# Substitutions in a minibinder against a Tex-like protein from Bacillota

A histidine on one of the target's helices stood out at this site, a polar ring amid leucine, isoleucine, valine and methionine side chains. The target was a Tex-like N-terminal domain-containing protein from Bacillota, and the binder was a helical minibinder of 93 residues. All structures and binding outcomes described here were computed predictions, not measurements.

Target sequence: MTETAQQIVLDLVKAELNQFRPAQIEKVLQLLEEGNTVPFIARYRKEVTGSLDEVEIRQIEERHQYATNLHKRKEEVIRIIEEQGKLTPKLKADIERAEKMQRVEDLYRPYKQKRRTKAAIAREKGLAPFAEWLMSGPMNGSVEEKAKEVLNQENEEMELSTIEDVLAGAHEIIAEIVSDEPAYREHIREFTRKNGQVVSTVKDAESDEKGVF

Starting binder: HKLSKEEKKVLKELKKLQKKVKKFIKKYSKDDSDEDEEPYFKDFEKVVKLFDKVLKVLLKLLVKGSSKSAKKYFSKFRKYIIKLFAFVKKLRQ

Backbone model:
């Protein structure tokens, strides 16, 4: 975390815990960063903290952790919305001014949905008809010529420039179709929900809604 | 009749896929004596990974200006998908 981010977090903690002098908050956080435990600080560092007890030191620690997490979440949300091309100066300012995690999540909610899978990106590039043609059975004519027809479509922003690009997109669409077993997909969703973020290594294969040919 | 190296590789992978689909269907066609679904999901994932591997090689073979052989192999690949889905659909009824 940068020095600027550290100061933002520190200022938030000072503003929220105004029952403590700023110097007390700073000293407690310094001692914690040095690796001292809360009981140790409460017992053996009274003079430098102004005799804060364990409860007060834990309150400072917990608020600092919350403020740190809030700051990190703001940065993540801003990055995600910016990658979608939907971040405005006003929205960025609103996120940066948020003092509570719930406010950040409320501002993010309209942009949270539709995480674009590789298959969804391929469908946006217009590759679904080609993938469906491959899966339809007869494949009359040249597969190479059919792929070239897709390249001749206007795709300035989607960067379809080679037959390999067309094949890669069709691959993603067909792979999505092959993996579309309802009980398996529900198992993955349920596993992710129960175990949270720590064990969500399979989450990138997730599709909330499927476009099955 | 002489198969190219690429055609031999694809045919080998298709035979492997056929066996894995057949084994999967056979294993889960029997009475469900243990109600642990974890082995089912693990086995299904392995089948899907093999489909993905075969698909990658098949698409390259199809585009390389390949013969009726490449289309025949893709037709077999598609039949294995249909067979798997028919089984899964029946299993969940």
């Amino acid at each position: 975390m940068t020095e600027t981010a550290q100061q933002i977090v520190l200022d938030l903690v000072k503003a929220e815990l105004n029952q403590f002098r700023p110097a007390q908050i700073e000293k407690v956080l310094q001692l914690l960063e040095e690796g001292n435990t809360v009981p140790f600080i409460a017992r053996y560092r009274k003079e430098v903290t102004g005799s804060l007890d364990e409860v007060e030191i834990r309150q400072i620690e917990e608020r600092h952790q919350y403020a740190t997490n809030l700051h990190k979440r703001k940065e993540e949300v801003i990055r995600i919305i910016e990658e979608q091309g939907k971040l405005t100066p006003k929205l960025k300012a609103d996120i940066e001014r948020a003092e509570k995690m719930q406010r950040v999540e409320d501002l993010y909610r309209p942009y949270k949905q539709k995480r674009r899978t590789k298959a969804a990106i391929a469908r946006e590039k217009g590759l679904a008809p080609f993938a469906e043609w491959l899966m339809s059975g007869p494949m009359n004519g040249s597969v190479e010529e059919k792929a070239k027809e897709v390249l001749n479509q206007e795709n300035e922003e989607m960067e379809l420039s080679t037959i390999e690009d067309v094949l890669a997109g069709a691959h993603e669409i067909i792979a999505e179709i092959v993996s579309d077993e309802p009980a398996y997909r529900e198992h993955i969703r349920e596993f992710t929900r129960k175990n949270g973020q720590v064990v969500s290594t399979v989450k990138d294969a997730e599709s909330d809604e499927k476009g099955v040919f | 009749h002489k198969l190219s190296k690429e055609e031999k590789k694809v045919l080998k992978e298709l035979k492997k896929l056929q066996k894995k689909v057949k084994k999967f269907i056979k294993k889960y066609s029997k009475d469900d004596s243990d109600e642990d679904e974890e082995p089912y999901f693990k086995d299904f994932e392995k089948v899907v990974k093999l489909f993905d591997k075969v698909l990658k090689v098949l698409l390259k073979l199809l585009v390389k200006g390949s013969s009726k052989s490449a289309k025949k192999y893709f037709s077999k690949f598609r039949k294995y998908i249909i067979k798997l889905f028919a089984f899964v659909k029946k299993l969940r009824q």

The binder met the target through its helices 2 and 3. Each variant was built on, and compared with, the best design up to that point, called the parent.

## 1. F44K/L55F/R92Y

In the starting binder, Phe44 lay against the target's Glu181 and Tyr184, Leu55 against its His171 and Ile174, and Arg92 against its Ala183. The variant was predicted to bind far worse and could not be placed reliably on the target. A charge at position 44 or crowding at 55 may have contributed, but neither was isolated.

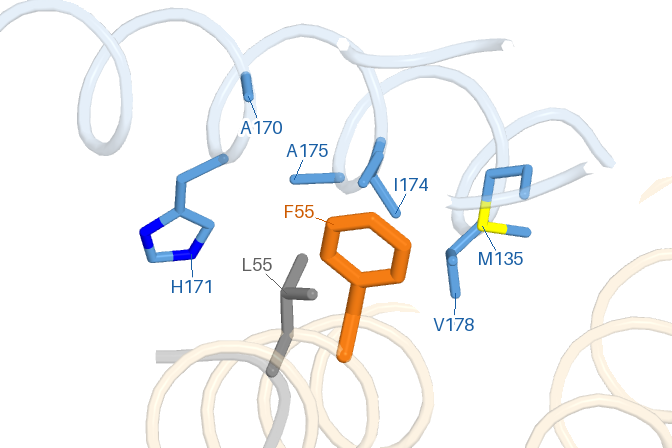
L55F laid onto the parent's pose near target His171 and Ile174, with the old side chain gray, the new one orange and target residues blue. Throughout, dashed lines are the polar contacts of just the one model drawn; some don't hold up in repeat predictions, and the text doesn't count them.

## 2. F44H

This single substitution in helix 2 replaced the phenyl ring resting on the target's Glu181 and Tyr184. It was predicted to diminish binding sharply, leaving no dependable complex. Histidine is smaller and more polar than phenylalanine, which suggested that this spot needed hydrophobic bulk and not merely a ring.

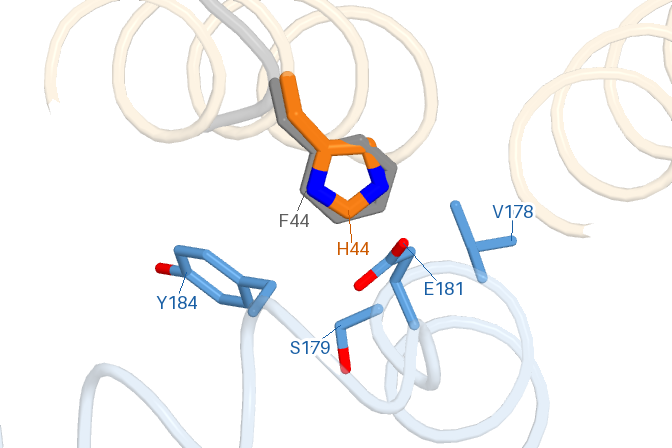
F44H laid onto the parent's pose beside target Ser179, Glu181 and Tyr184.

## 3. F41M/F44H/S67T

F44H was joined by substitutions at binder Phe41, which touched target Ala183, Tyr184 and His187, and Ser67, which had no lasting contact. Predicted binding was far worse, and the binder's placement was uncertain. F44H had done as much alone, so little could be learned about its companions.

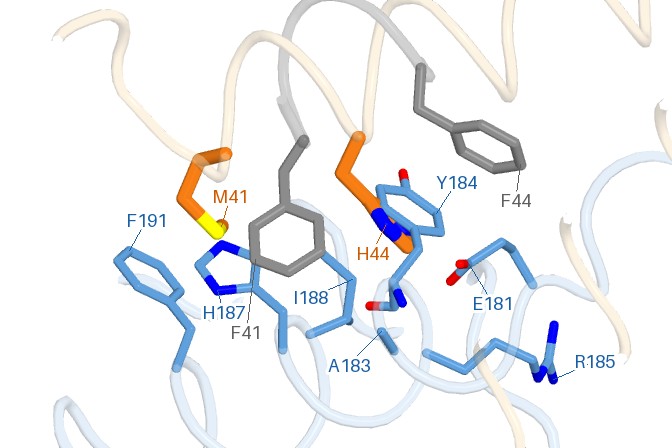
F44H and F41M laid onto the parent's pose near target Glu181, Ala183, Tyr184 and His187.

## 4. F51Y/L55A/V88Y

Binder Phe51 covered target Val178, Leu55 met His171 and Ile174, and Val88 only grazed Glu181. Together the substitutions were predicted to diminish binding greatly, and no credible arrangement emerged. A hydroxyl beside a nonpolar valine or a cavity left by alanine could each have spoiled the packing.

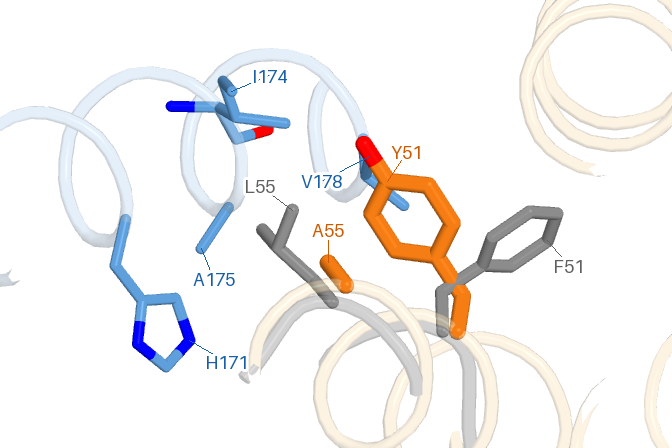
F51Y and L55A laid onto the parent's pose by target His171, Ile174 and Val178.

## 5. D52T

Asp52, in binder helix 2, formed a hydrogen bond with the target's His171. With threonine there, the design was predicted to bind far worse. It had no well-defined bound position, perhaps because a neutral, branched side chain could not match the carboxylate as a partner for histidine.

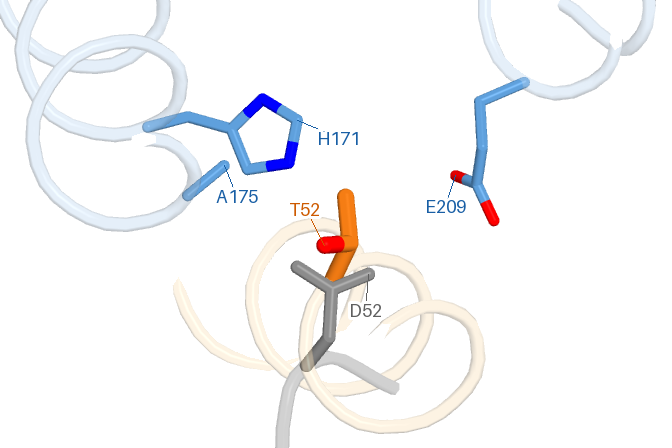
D52T with target His171, Ala175 and Glu209.

## 6. F41M/L55I/I81V

These substitutions altered binder Phe41, Leu55 and Ile81, which lay against the target around Tyr184, His171 and Val178, respectively. Predicted binding fell steeply, and the complex was too uncertain to interpret. All three side chains stayed hydrophobic, so changes in shape or size were the likelier cause, though none could be singled out.

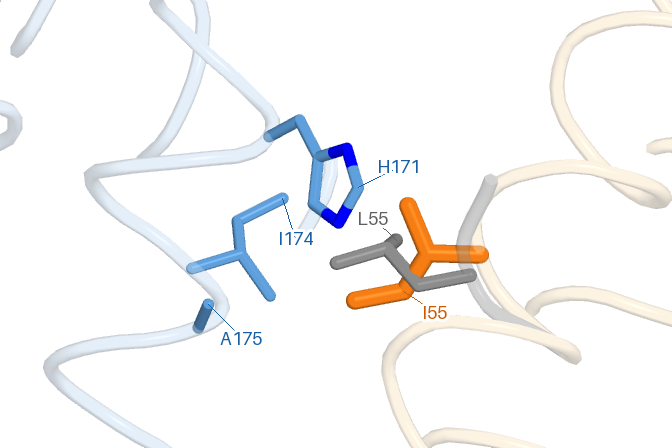
L55I laid onto the parent's pose beside target His171, Ile174 and Ala175.

## 7. F85L

Phe85, in binder helix 3, pressed against the target's Ile177 and Val178. The variant was predicted to bind better and became the parent. Leu85 only brushed those residues, the binder shifted, and its Arg92 lost contact with target Ala183. Reduced contact did not itself explain the gain, but the smaller side chain may have let the helix settle more comfortably.

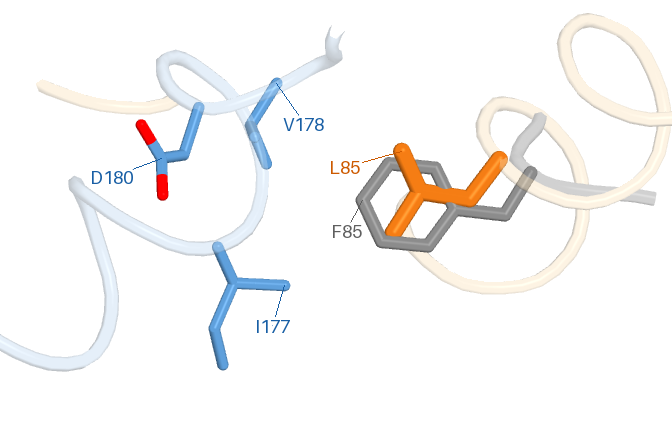
F85L next to target Ile177, Val178 and Asp180.

## 8. S33E/I82Y/V88K

Neither Ser33, in a binder loop, nor Ile82, in helix 3, touched the target steadily, while Val88 now rested on target Glu181. The combination was predicted to boost binding, and all three substitutions were carried forward.

Tyr82 lay against target Met135 and hydrogen-bonded to its backbone. Lys88 formed a salt bridge with target Glu181, hydrogen-bonded to the backbone of Val178 and Asp180, and touched Tyr184. Glu33 made no steady contact. As the binder shifted, its Phe44 moved from target Tyr184 to Ser179, Leu59 reached Leu167, and Ile81 met Met135 as Phe74 left it. The longer side chains at 82 and 88 probably helped by reaching polar groups that their predecessors could not bond with, although their contributions were not separated.

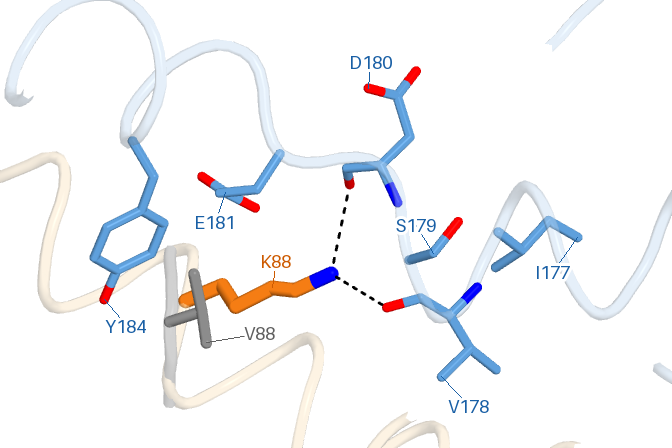
V88K, with the old binder laid onto the new pose, among target Val178, Asp180, Glu181 and Tyr184.

## 9. D31Y/D52S/F74W

In the parent, Asp31 had no steady target partner, Asp52 bonded to target His171, and Phe74 sat on Leu134 and Met139. The variant was predicted to bind worse. Ser52 kept the hydrogen bond, and Trp74 added one to the backbone of target Leu134 while reaching Ile174. However, binder Arg78 lost its bond to that backbone, and Lys56 left His171. The larger ring may have displaced the arginine, or the missing charge at 52 may have mattered.

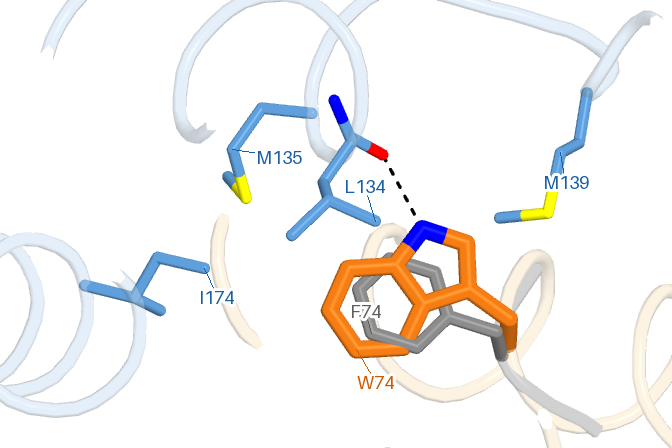
F74W, with the old binder laid onto the new pose, near target Leu134, Met139 and Ile174.

## 10. K42A/L62F/I81M

Binder Leu62 touched target Val143, Ile81 spanned Met135 and Val178, and Lys42 made no lasting contact. These substitutions were predicted to diminish binding. Met81 kept both partners and Phe62 added target Met139, but binder Val63 came away from Glu144, Ile163 and Leu167. Extra bulk at 62 may have lifted its neighbor off that patch.

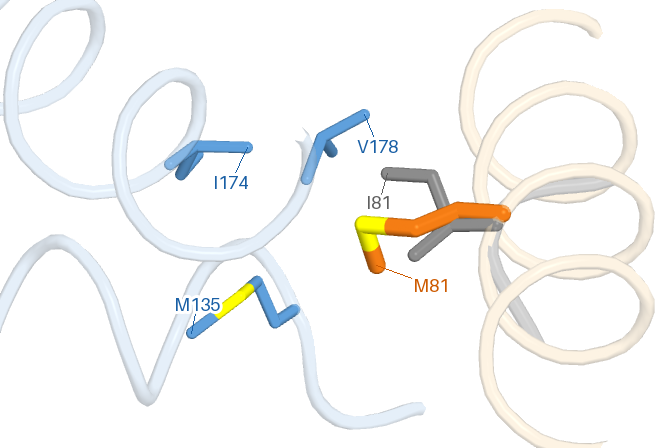
I81M, with the old binder laid onto the new pose, beside target Met135, Ile174 and Val178.

## 11. E38Q/F41Y/I81L

Of these binder residues, only Ile81 contacted the target steadily in the current parent, at Met135 and Val178. Binding was predicted to worsen. Gln38 and Tyr41 found no stable partners, and Leu81 kept only Val178. Binder Arg78 and Lys88 also lost hydrogen bonds to the backbone of target Met135 and Val178, respectively. Leucine's different branching possibly unsettled helix 3, though it was not tested alone.

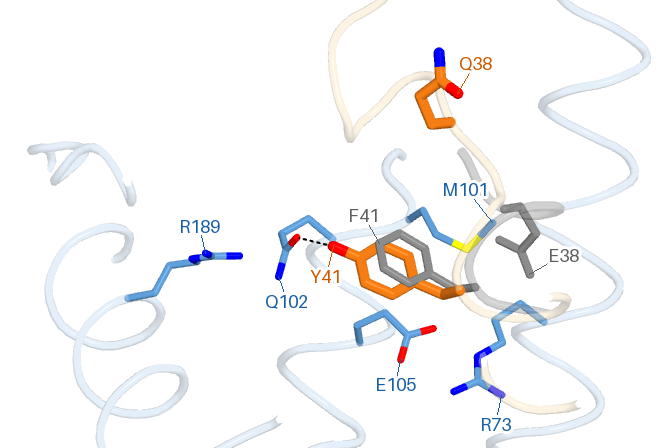
F41Y and E38Q, with the old binder laid onto the new pose, shown with target Arg73, Gln102, Glu105 and Arg189.

## 12. Y40W/I81V/F87W

Binder Tyr40 touched and hydrogen-bonded to target Tyr184, Ile81 bridged Met135 and Val178, and Phe87 had no steady contact. Predicted binding was essentially unchanged, so the parent was retained. Trp40 gave up the hydrogen bond but spread across target Glu181, Ala183 and Tyr184, perhaps an even trade. Val81, branched like isoleucine, preserved both contacts, hinting that I81V was not the main problem in variant 6.

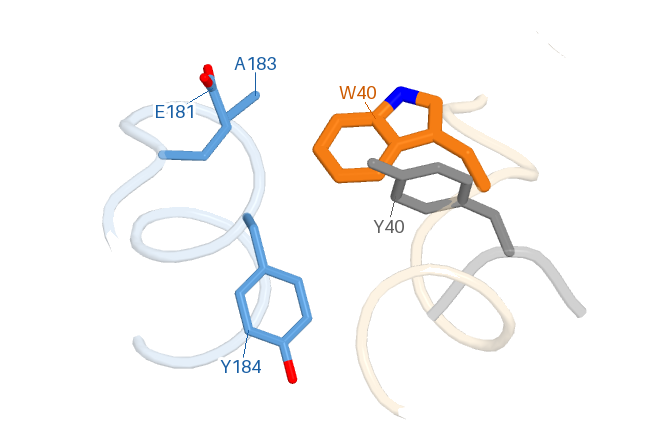
Y40W beside target Glu181, Ala183 and Tyr184.

## 13. R78H

Arg78, in binder helix 3, lay along target Met135 and hydrogen-bonded to the backbone of Leu134 and Met135. The variant was predicted to bind far worse, with no trustworthy placement. Histidine probably lacked the reach and the multiple donors with which arginine could engage carbonyls at the end of this target helix.

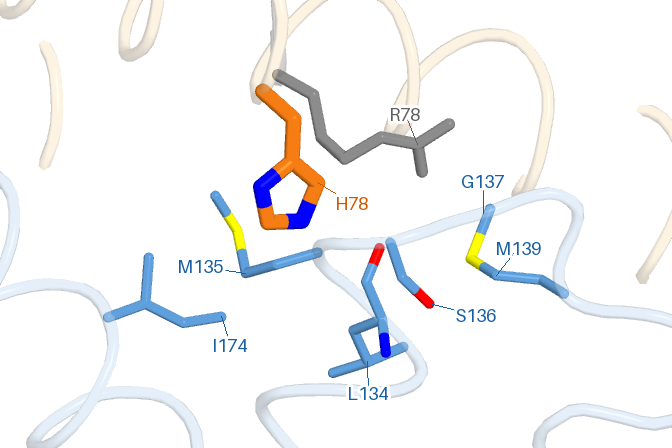
R78H laid onto the parent's pose near target Leu134, Met135 and Ser136.

## 14. L59V/R78N/K88N

Binder Leu59 touched target Leu167 and His171, Arg78 held the backbone at Leu134 and Met135, and Lys88 paired with Glu181 and the nearby backbone. Replacing all three was predicted to diminish binding severely, and no reliable complex remained. Every side chain was shortened and two charges were removed. Given variant 13, losing Arg78 might have been enough.

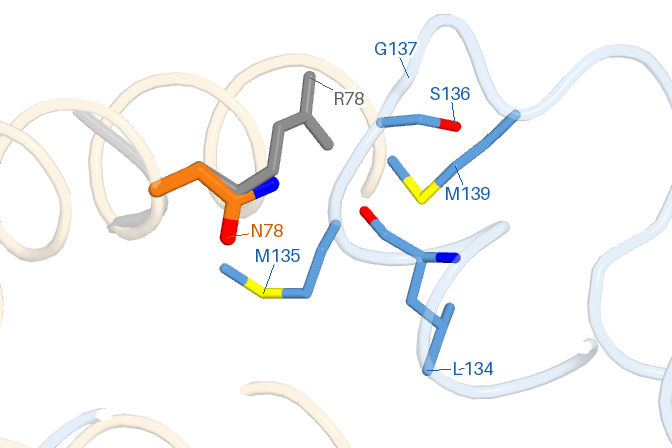
R78N laid onto the parent's pose by target Leu134, Met135 and Gly137.

## 15. K22D

Lys22 sat in binder helix 1 without a steady target contact. The variant was predicted to bind about as well as the parent, which was kept. Asp22 also stayed clear of the target, likely explaining why the charge reversal mattered little, although the binder shifted and its Leu59 left target Leu167.

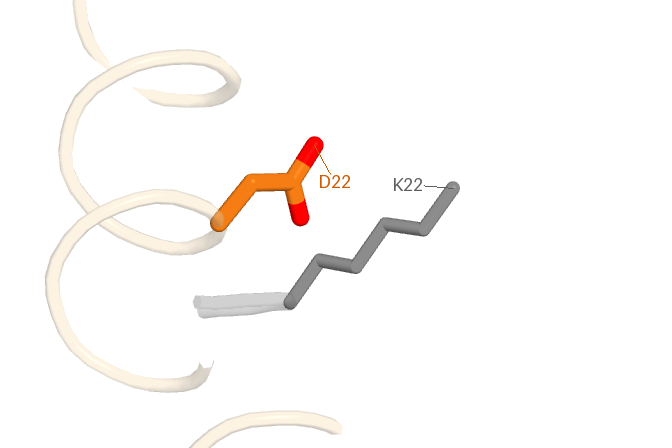
K22D, with no target residue close enough to draw.

## The resulting design

The best design was variant 8, which carried S33E/I82Y/F85L/V88K. It was predicted to bind far better than the starting binder, and its interface was modelled with confidence.

Final binder: HKLSKEEKKVLKELKKLQKKVKKFIKKYSKDDEDEDEEPYFKDFEKVVKLFDKVLKVLLKLLVKGSSKSAKKYFSKFRKYIYKLLAFKKKLRQ

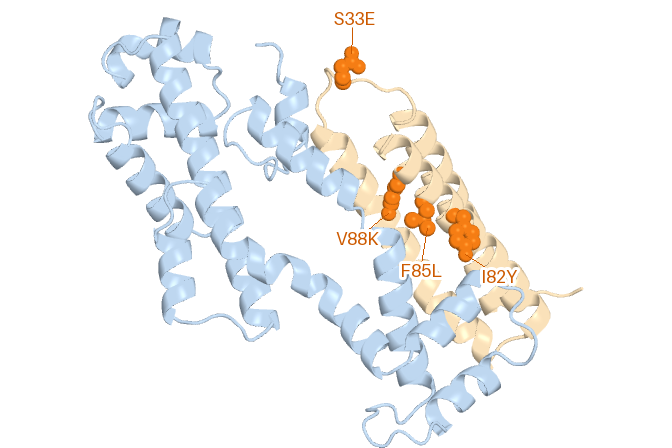
The final complex, with the target pale blue, the binder pale orange and side chains that differ from the start as orange spheres.

## What the predictions favored

The predictions favored a hydrophobic face held by polar anchors. On binder helix 2, Phe44, Phe51, Leu55, Leu59, Leu62 and Val63 covered the target from Ser179 past His171 to Val143, with Asp52 bonding to His171. Single substitutions supported keeping a nonpolar ring at 44 and a carboxylate at 52.

On helix 3, the favored residues were a long hydrogen-bond donor, Arg78, for the target backbone at Leu134 and Met135, isoleucine or possibly valine at 81, and leucine rather than phenylalanine at 85. Tyr82 and Lys88, introduced together, added backbone hydrogen bonds and a salt bridge to target Glu181.

The clearest things to avoid were a polar residue at binder position 44, threonine at 52 and a shorter side chain at 78. Larger rings at 62 and 74 were also suspect, though tested only in combinations, where their new contacts came with losses elsewhere.